# Mutating a nanobody against general stress protein 13

The surface that this nanobody covers on general stress protein 13, from Lactobacillales, is built from several strands, with short helical stretches and loops around them. It mixes exposed aromatic rings with acidic and basic side chains. Everything said here about structure and binding comes from computational prediction, not from measurement.

Target sequence: MKIGDKLKGVITGIKPYGAFVSLENGTTGLIHISEIKTGYIDNIYNTLKVDQDVLVQVVDFDEFTQKASLSLRTLEEEKIKFLIATVSQIVD

Starting nanobody: QVQLQESGGGLVQAGGSLRLSCAASGNTYSTYSAGWYRQAPGKEREFVAAIYRSGRIEYADSVKGRFTISRDNAKNTVYLQMNSLKPEDTAVYYCASIWGEYWGQGTQVTVSS

Modelled complex:
């Protein structure tokens, strides 16, 4: 597992500071609240649910503790940039 | 077992600056990824800034451009430089590990008009 890897996982717990994820490779990760989406989040419990399937990107990995820090926001930003580029070509 | 201790809070005029410190003691290898949160009276605790072991940094939108998080690994200390302070920044500021394992007791920051 390395920074930049994209993995599927399931949310197993939610706290005010982030959501815990069981990843498809057996590793446990955390989506920190700062990584859930661009912009403001007023309540993480309204944004994510336990047992929700997610696609996440590794933004940090501690090989010693085997803890993965995960992001939804990086994937959302990537998708938005792709959509903007596609719309610009269509309008021409 | 890790203990986190915040310092550097106080009273400051709007537009002023403060630097908060979060010193870690004990078995501290897990404190490389840390963050700052704050809680104003009658409000929910909110995220302020985070620094990951890799060096990745994230800020809440409300503090971007005004606050800077940094760390000194040799001193096991994470800092929050707060510039251009506003009355809305008044809160108890807490440092914590990213994974929520360890929390400091908080330091009061008060910004007067």
């Amino acid at each position: 597992m390395k920074i930049g890897d994209k993995l599927k996982g399931v949310i197993t717990g939610i706290k005010p500071y982030g959501a815990f994820v069981s990843l498809e490779n057996g590793t446990t990760g955390l989506i920190h609240i700062s990584e859930i989406k661009t912009g403001y989040i007023d309540n993480i419990y309204n944004t994510l649910k336990v047992d929700q399937d997610v696609l996440v990107q590794v933004v940090d990995f501690d090989e010693f503790t085997q803890k993965a820090s995960l992001s939804l926001r990086t994937l959302e930003e990537e998708k938005i940039k792709f959509l903007i580029a596609t719309v610009s070509q269509i309008v021409d | 077992q890790v203990q986190l201790q915040e310092s550097g809070g106080g009273l400051v005029q709007a537009g002023g600056s403060l630097r908060l410190s979060c010193a870690a003691s004990g078995n501290t290898y897990s404190t490389y990824s840390a963050g700052w949160y704050r809680q104003a009276p009658g409000k929910e605790r909110e995220f302020v800034a985070a620094i990951y072991r890799s060096g990745r940094i994230e800020y809440a939108d409300s503090v971007k451009g005004r606050f800077t998080i940094s760390r000194d690994n040799a001193k096991n200390t994470v800092y929050l430089q707060m510039n251009s302070l506003k009355p809305e920044d008044t809160a108890v500021y807490y440092c914590a590990s990213i994974w929520g394992e360890y929390w400091g007791q908080g330091t009061q920051v008060t910004v007067s008009s």

Numbering is sequential along each chain, not by an antibody scheme. Target residues are labelled as such, and all others belong to the binder.

At the start, CDR1 reaches target D60 and F64, CDR2 lies between target E35 and D62, and CDR3 rests against target F20, L30 and K67. Framework residues Y37 and F47 meet target H32. Each mutant is made from, and compared with, the working design, meaning the best so far.

## R56Q and I98T

In terms of predicted binding, R56Q with I98T is a long step backward from the working design. R56 in CDR2 forms a salt bridge with target E35 and lies against target V59, while I98 in CDR3 touches target H32. The mutant has no reliable pose. Losing the positive charge, the nonpolar bulk or both may be responsible.

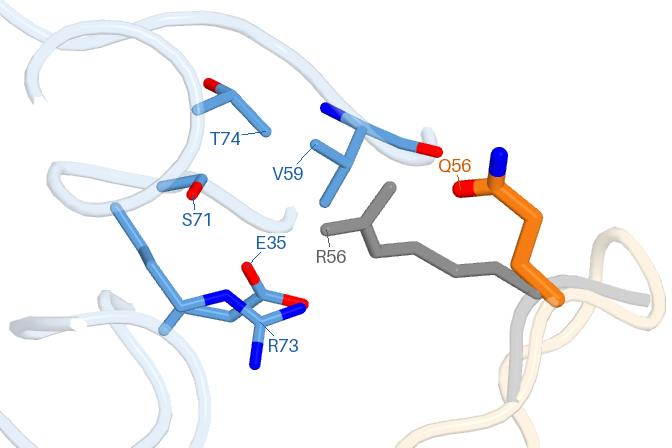
R56Q laid onto the earlier design's pose near target E35, V59 and R73, with the old side chain gray, the new one orange and target residues blue. The close-ups each come from a single predicted structure, whose polar contacts are dashed; the discussion ignores those that don't recur across predictions.

## I98N, W99L and E101A

The computed affinity of this CDR3 mutant sinks far below that of the working design. W99 spreads its indole over target F20, G29, L30, K67 and A68, and E101 pairs with target K67. Leucine offers less surface, alanine has no charge, and asparagine puts a polar group where I98 meets target H32. No dependable complex emerges to separate these effects.

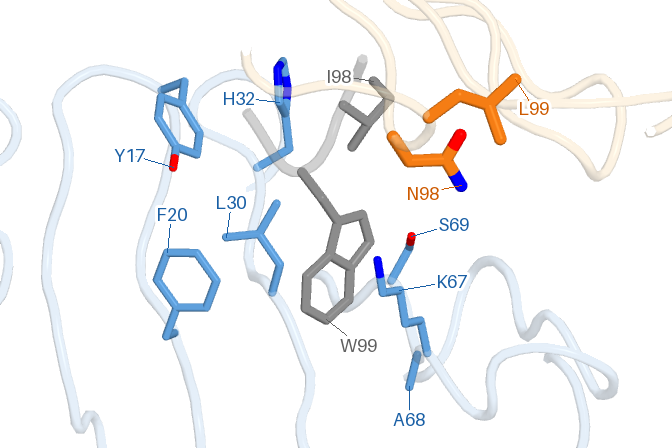
W99L and I98N overlaid on the earlier pose, with target F20, L30, H32 and K67.

## S33K and E101W

With S33K and E101W included, the binder is expected to underperform the working design badly. S33 in CDR1 hydrogen-bonds to target D60. Lysine could complement that acid but may be too long, and tryptophan at 101 gives up the salt bridge to target K67. The mutant's placement is uncertain, so both explanations are inferences.

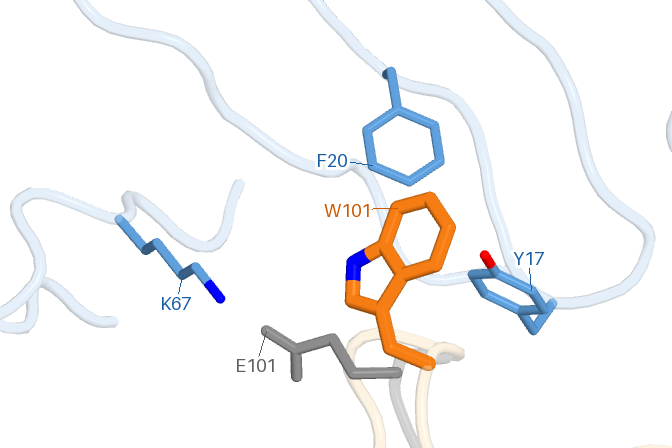
E101W overlaid on the earlier pose, with target Y17, F20 and K67.

## A50G and S54G

Judged against the working design, this mutant's modelled hold on the target is firmer. Both CDR2 residues previously only graze the target. G50 now makes no lasting contact, and framework D61 leaves target G39, but the backbone of G54 hydrogen-bonds to target D60. Glycine plausibly lets the loop approach the acid more closely, although neither mutation is tested alone. Both are carried forward.

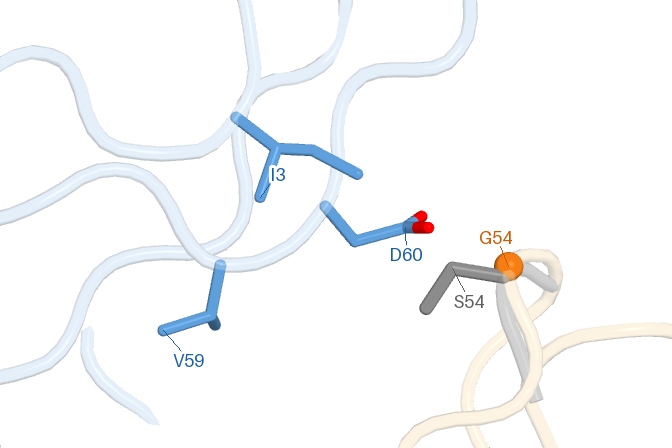
S54G beside target I3, V59 and D60.

## R53P and G100R

The model gives R53P with G100R greatly impaired binding. R53 hydrogen-bonds to the backbone of target F61 and rests on target D62. Proline cannot donate that bond, and it constrains CDR2. G100 only brushes target Y17, and arginine there may crowd the interface or distort CDR3. The mutant cannot be placed with confidence.

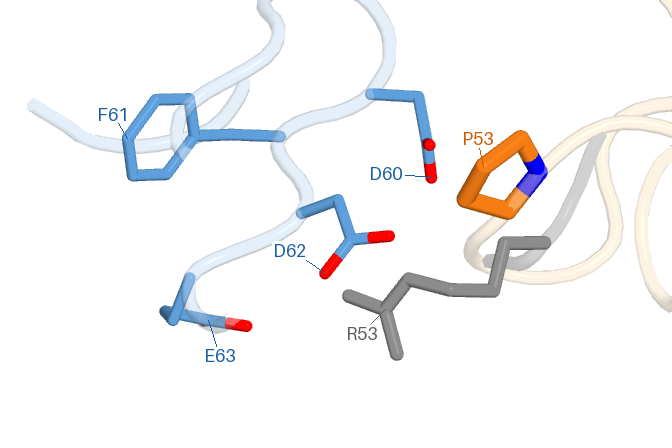
R53P overlaid on the earlier pose, with target D60, F61 and D62.

## Y29W and E101T

The Y29W and E101T mutant shows much poorer predicted binding. In the working design, Y29 of CDR1 lies against target D62, F64 and T65, a loop that may not accommodate a larger ring. Threonine also removes the charge that pairs with target K67. With no trustworthy pose, the loss cannot be assigned to either.

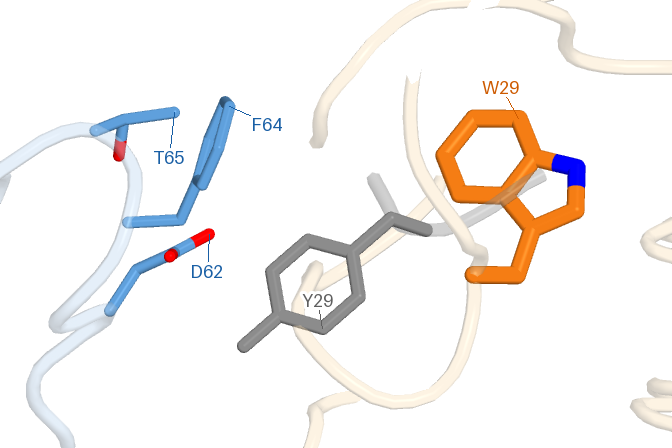
Y29W beside target D62, F64 and T65.

## Y52H and R56L

For modelled binding, Y52H with R56L is a large setback. Y52 hydrogen-bonds to target E35 and packs against target D60 and S69. Histidine is smaller, and leucine at 56 cannot form a salt bridge, so both links to target E35 are at risk together. No convincing binding mode is found.

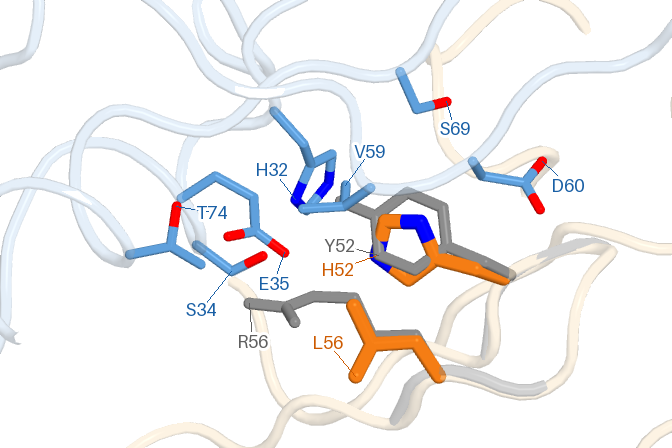
Y52H and R56L overlaid on the earlier pose, with target E35, V59, D60 and S69.

## R53K and I98T

Predicted affinity falls far beneath the working design's with R53K and I98T. Lysine keeps the charge of R53 but may not reproduce its hydrogen bond to target F61, and threonine trims the side chain touching target H32. The pose is unreliable, as in the earlier mutant containing I98T, but that mutation is never isolated.

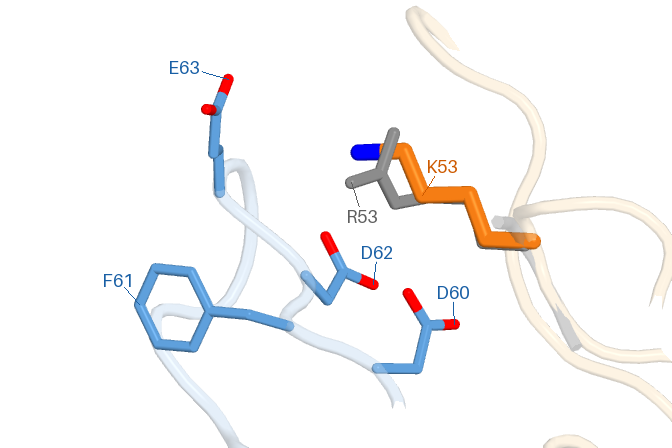
R53K beside target D60, F61 and D62.

## S33D and R56Y

As long as it carries S33D and R56Y, the binder is expected to trail the working design by a wide margin. S33 now only skims target D60, and aspartate would bring a like charge close to it. Tyrosine forfeits the salt bridge from R56 to target E35. Both seem ill suited to an acidic surface, though no settled pose confirms this.

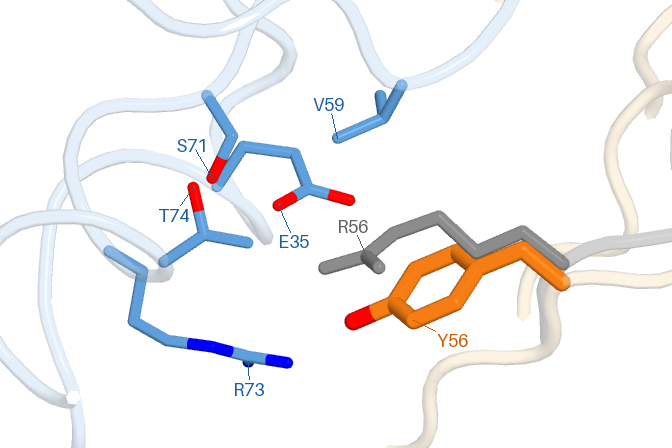
R56Y overlaid on the earlier pose, with target E35, V59 and R73.

## S33N, R56N and E58R

This mutant's computed grip is looser than the working design's. N33 gains a hydrogen bond to target D60, but N56 loses steady contact with the target. In CDR2, E58 pairs with target R73 while sitting near the like charge of target E35. R58 reverses the arrangement, pairing with target E35 and facing target R73, so either charge meets a repulsive neighbor. Y52 and G54 also lose their contacts with target D60, although R53 now touches it.

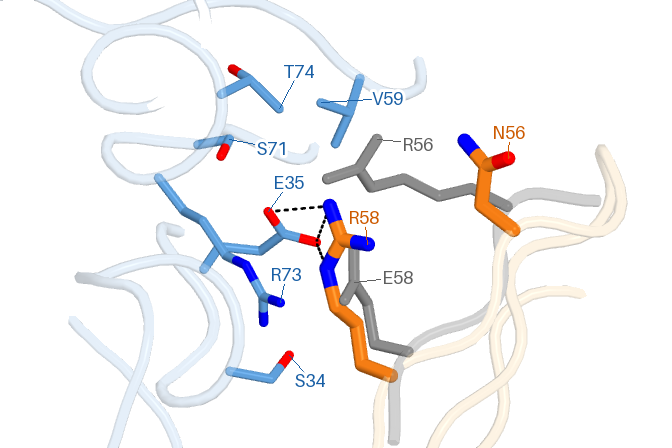
E58R and R56N beside target S34, E35, V59 and R73.

## R53I and G54T

The prediction for R53I with G54T is severely impaired binding. Isoleucine cannot replace the side-chain hydrogen bond to target F61, and threonine adds bulk where the G54 backbone meets target D60. Adjacent β-branched residues may also strain the turn, and the mutant finds no well-defined position on the target.

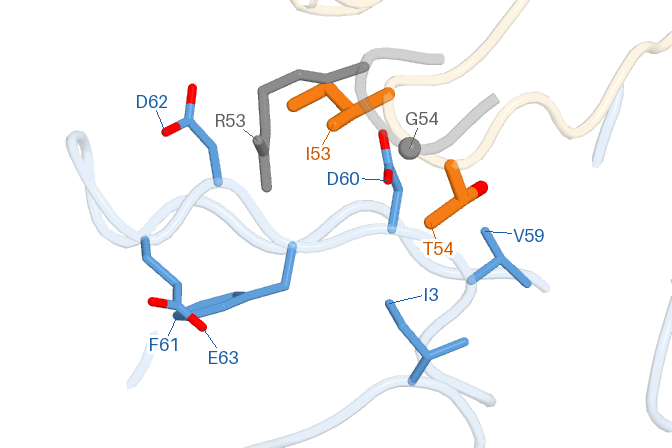
R53I and G54T beside target V59, D60, F61 and D62.

## Y52F, R53S and E58N

This CDR2 mutant shows better predicted binding. F52 gives up the hydrogen bond to target E35 but packs against target H32, D60 and S69. S53 trades the bond to target F61 for backbone and side-chain bonds to target D60, and still touches target D62.

N58 hydrogen-bonds to target S34, E35 and R73. An amide can both donate and accept, so it plausibly serves the acid and the base without repelling either. The credit cannot be divided, and all three mutations enter the working design.

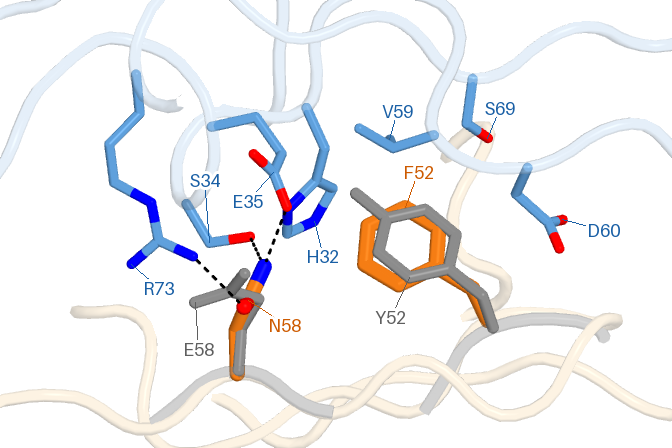
Y52F and E58N beside target H32, S34, E35, S69 and R73.

## Y29G, F52R and G54R

In predicted binding, this mutant is a major step down from the working design. Y29G strips away the ring that lies on target F64 and the hydrogen bond it now makes to target D62. Arginines replace the packed F52 ring and the compact G54. No credible pose results, suggesting that positive charge near target D60 does not make up for lost fit.

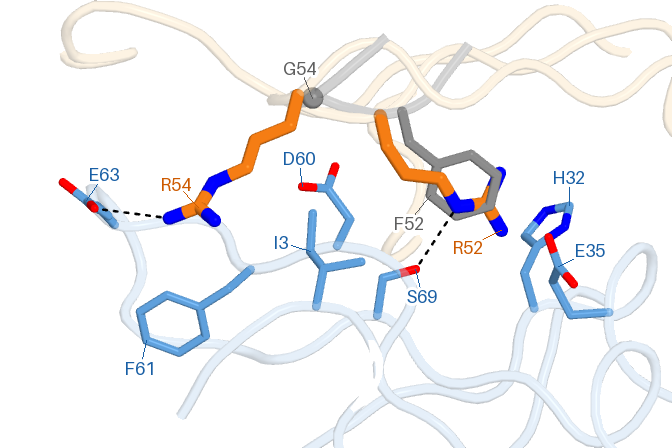
F52R and G54R beside target H32, E35, D60 and S69.

## G55R and W99F

Modelled affinity drops far below the working design's with G55R and W99F. Position 55 in CDR2 has no steady contact before or after. F99 keeps target L30, K67 and A68 but no longer reaches target F20 or G29, while R56 packs more closely on target E35. The smaller ring probably leaves part of the patch uncovered, though G55R may also disturb its loop.

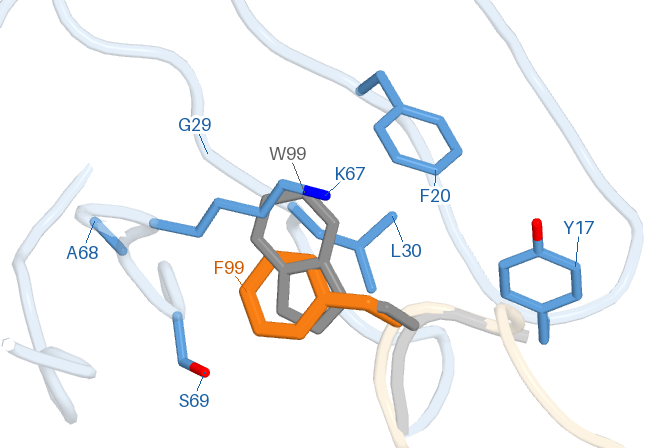
W99F beside target F20, G29, L30 and K67.

## Y32P and G50A

With Y32P and G50A, the binder is predicted to outbind the working design. Position 32 in CDR1 makes no steady contact as either residue, and the restored A50 only grazes target H32. Elsewhere, S30 gains a hydrogen bond to target D62, W99 extends to target T28, and I98 leaves target H32. Direct contacts at the mutated sites do not explain the gain, though proline may help shape CDR1. Both mutations are kept.

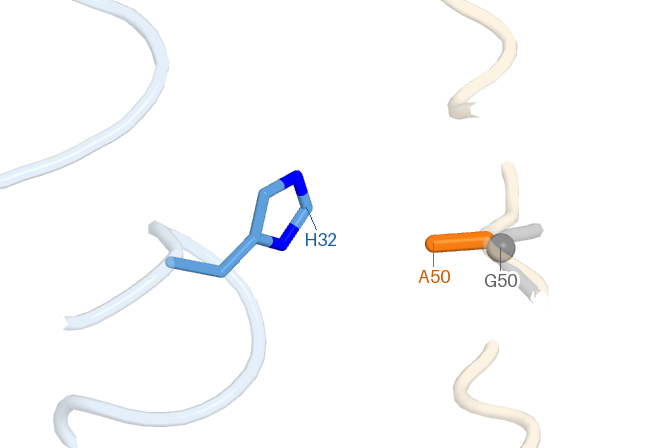
G50A beside target H32.

## Y29H and G54D

Against the working design, this mutant's predicted hold is far looser. H29 still rests on target F64, but D54 loses the backbone bond to target D60 and merely brushes target V59. F52 leaves target D60 and S69, and S30 releases target D62. New contacts from I98 to target H32 and W99 to target A68 apparently do not compensate. An acid near target D60 may push CDR2 away.

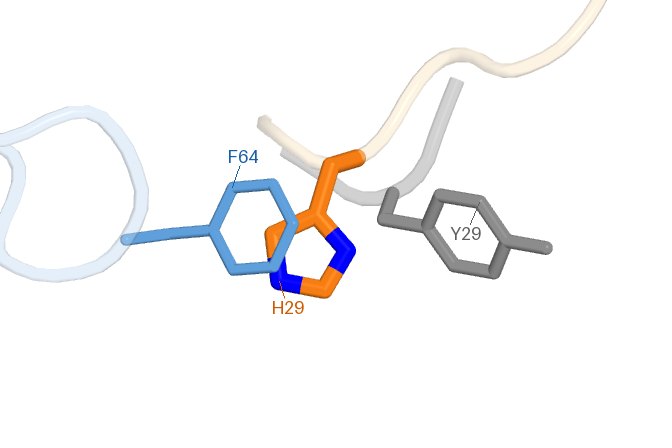
Y29H beside target F64.

## S30D and G54E

The computed result for S30D with G54E is heavily impaired binding. Each replaces a hydrogen bond with a like-charge encounter, D30 with target D62 and E54 with target D60. F52 slips off target D60 and S69, and S53 loses its backbone bond. Although D61 gains contacts with target G39 and Y40, and W99 with target A68, repulsion probably dominates.

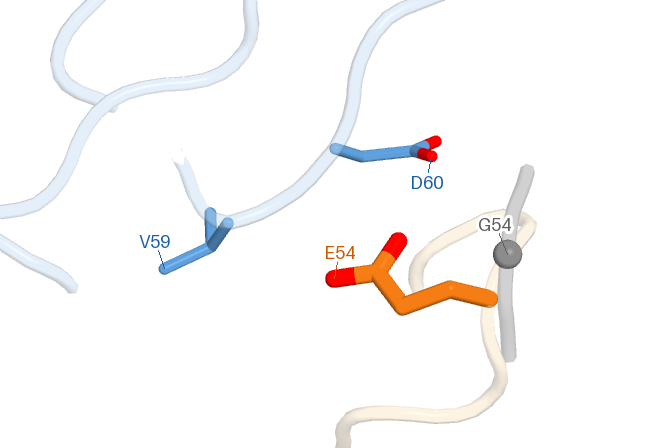
G54E beside target V59 and D60.

## Y29L and T31V

The Y29L and T31V mutant shows poorer modelled binding. L29 does not maintain the tyrosine's contact with target F64, and position 31 stays out of steady contact. S30 loses its bond to target D62, while I98 returns to target H32. A flat ring may suit target F64 better than leucine does, but T31V could also shift the loop.

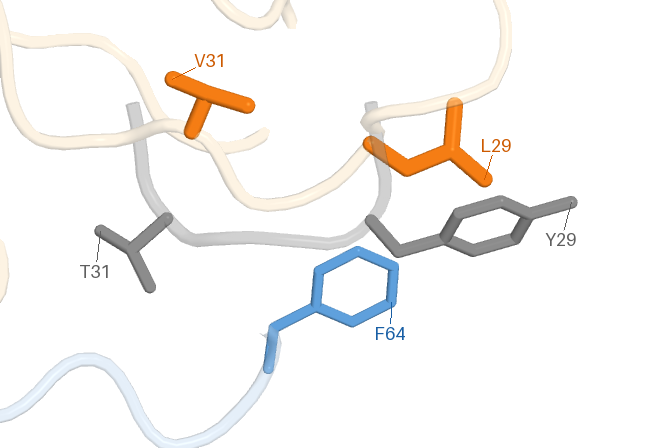
Y29L and T31V, with target F64.

## A50G, F52L and R56I

In terms of expected binding, this mutant is a large step backward. Leucine replaces the ring packed on target H32, D60 and S69, and isoleucine removes the salt bridge to target E35. No reliable pose remains. G50, which drops a faint contact with target H32, is tolerated in earlier working designs, making the other mutations likelier causes.

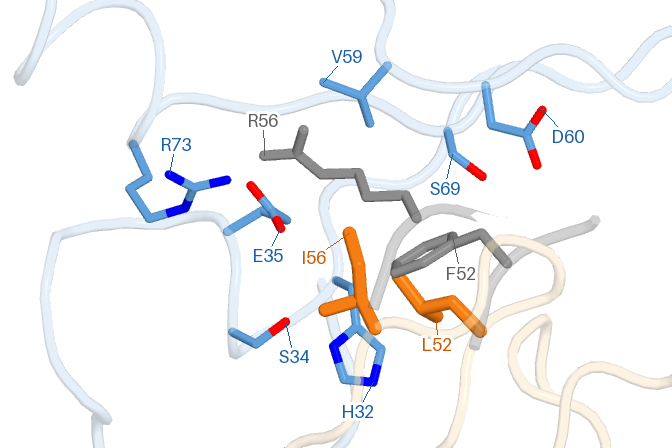
F52L and R56I beside target H32, E35, D60 and S69.

## The resulting design

The best design overall is the working design reached with Y32P and G50A. It differs from the start by Y32P, Y52F, R53S, S54G and E58N, and is predicted to bind far better, with a confidently modelled interface.

Final sequence: QVQLQESGGGLVQAGGSLRLSCAASGNTYSTPSAGWYRQAPGKEREFVAAIFSGGRINYADSVKGRFTISRDNAKNTVYLQMNSLKPEDTAVYYCASIWGEYWGQGTQVTVSS

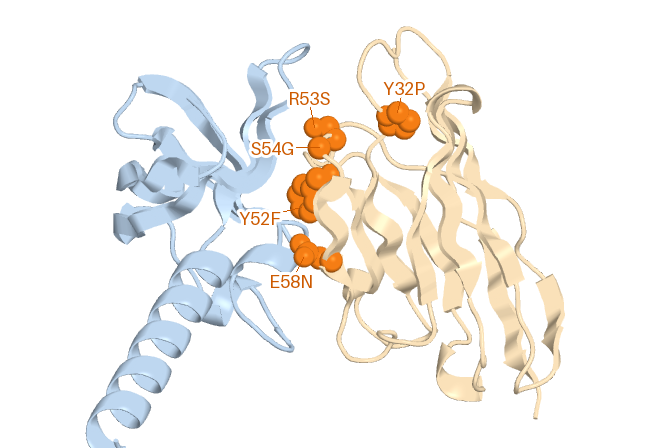
The final complex, with the target pale blue, the binder pale orange and side chains that differ from the start as orange spheres.

## What the target asks of a binder

Because the mutations come in groups, preferences at single positions are inferences. In CDR2, the predictions favor a six-membered aromatic ring at 52, and serine at 53 followed by glycine at 54, whose backbones both bond to target D60. They favor arginine at 56 for target E35, and a neutral amide at 58 between target E35 and R73.

In CDR3, they favor tryptophan at 99 across target F20, L30 and their neighbors, and glutamate at 101 for target K67. In CDR1, they favor Y29 on target F64 and S30 bonded to target D62, with proline at 32 as possible support. Framework residues complete the interface, Y37 and W103 on target Y17 and F47 on target H32, I33 and S34, though none is varied.

The predictions argue against acids facing target D60 or D62, added bulk at 54, smaller side chains at 99, and giving up the charges at 56 or 101.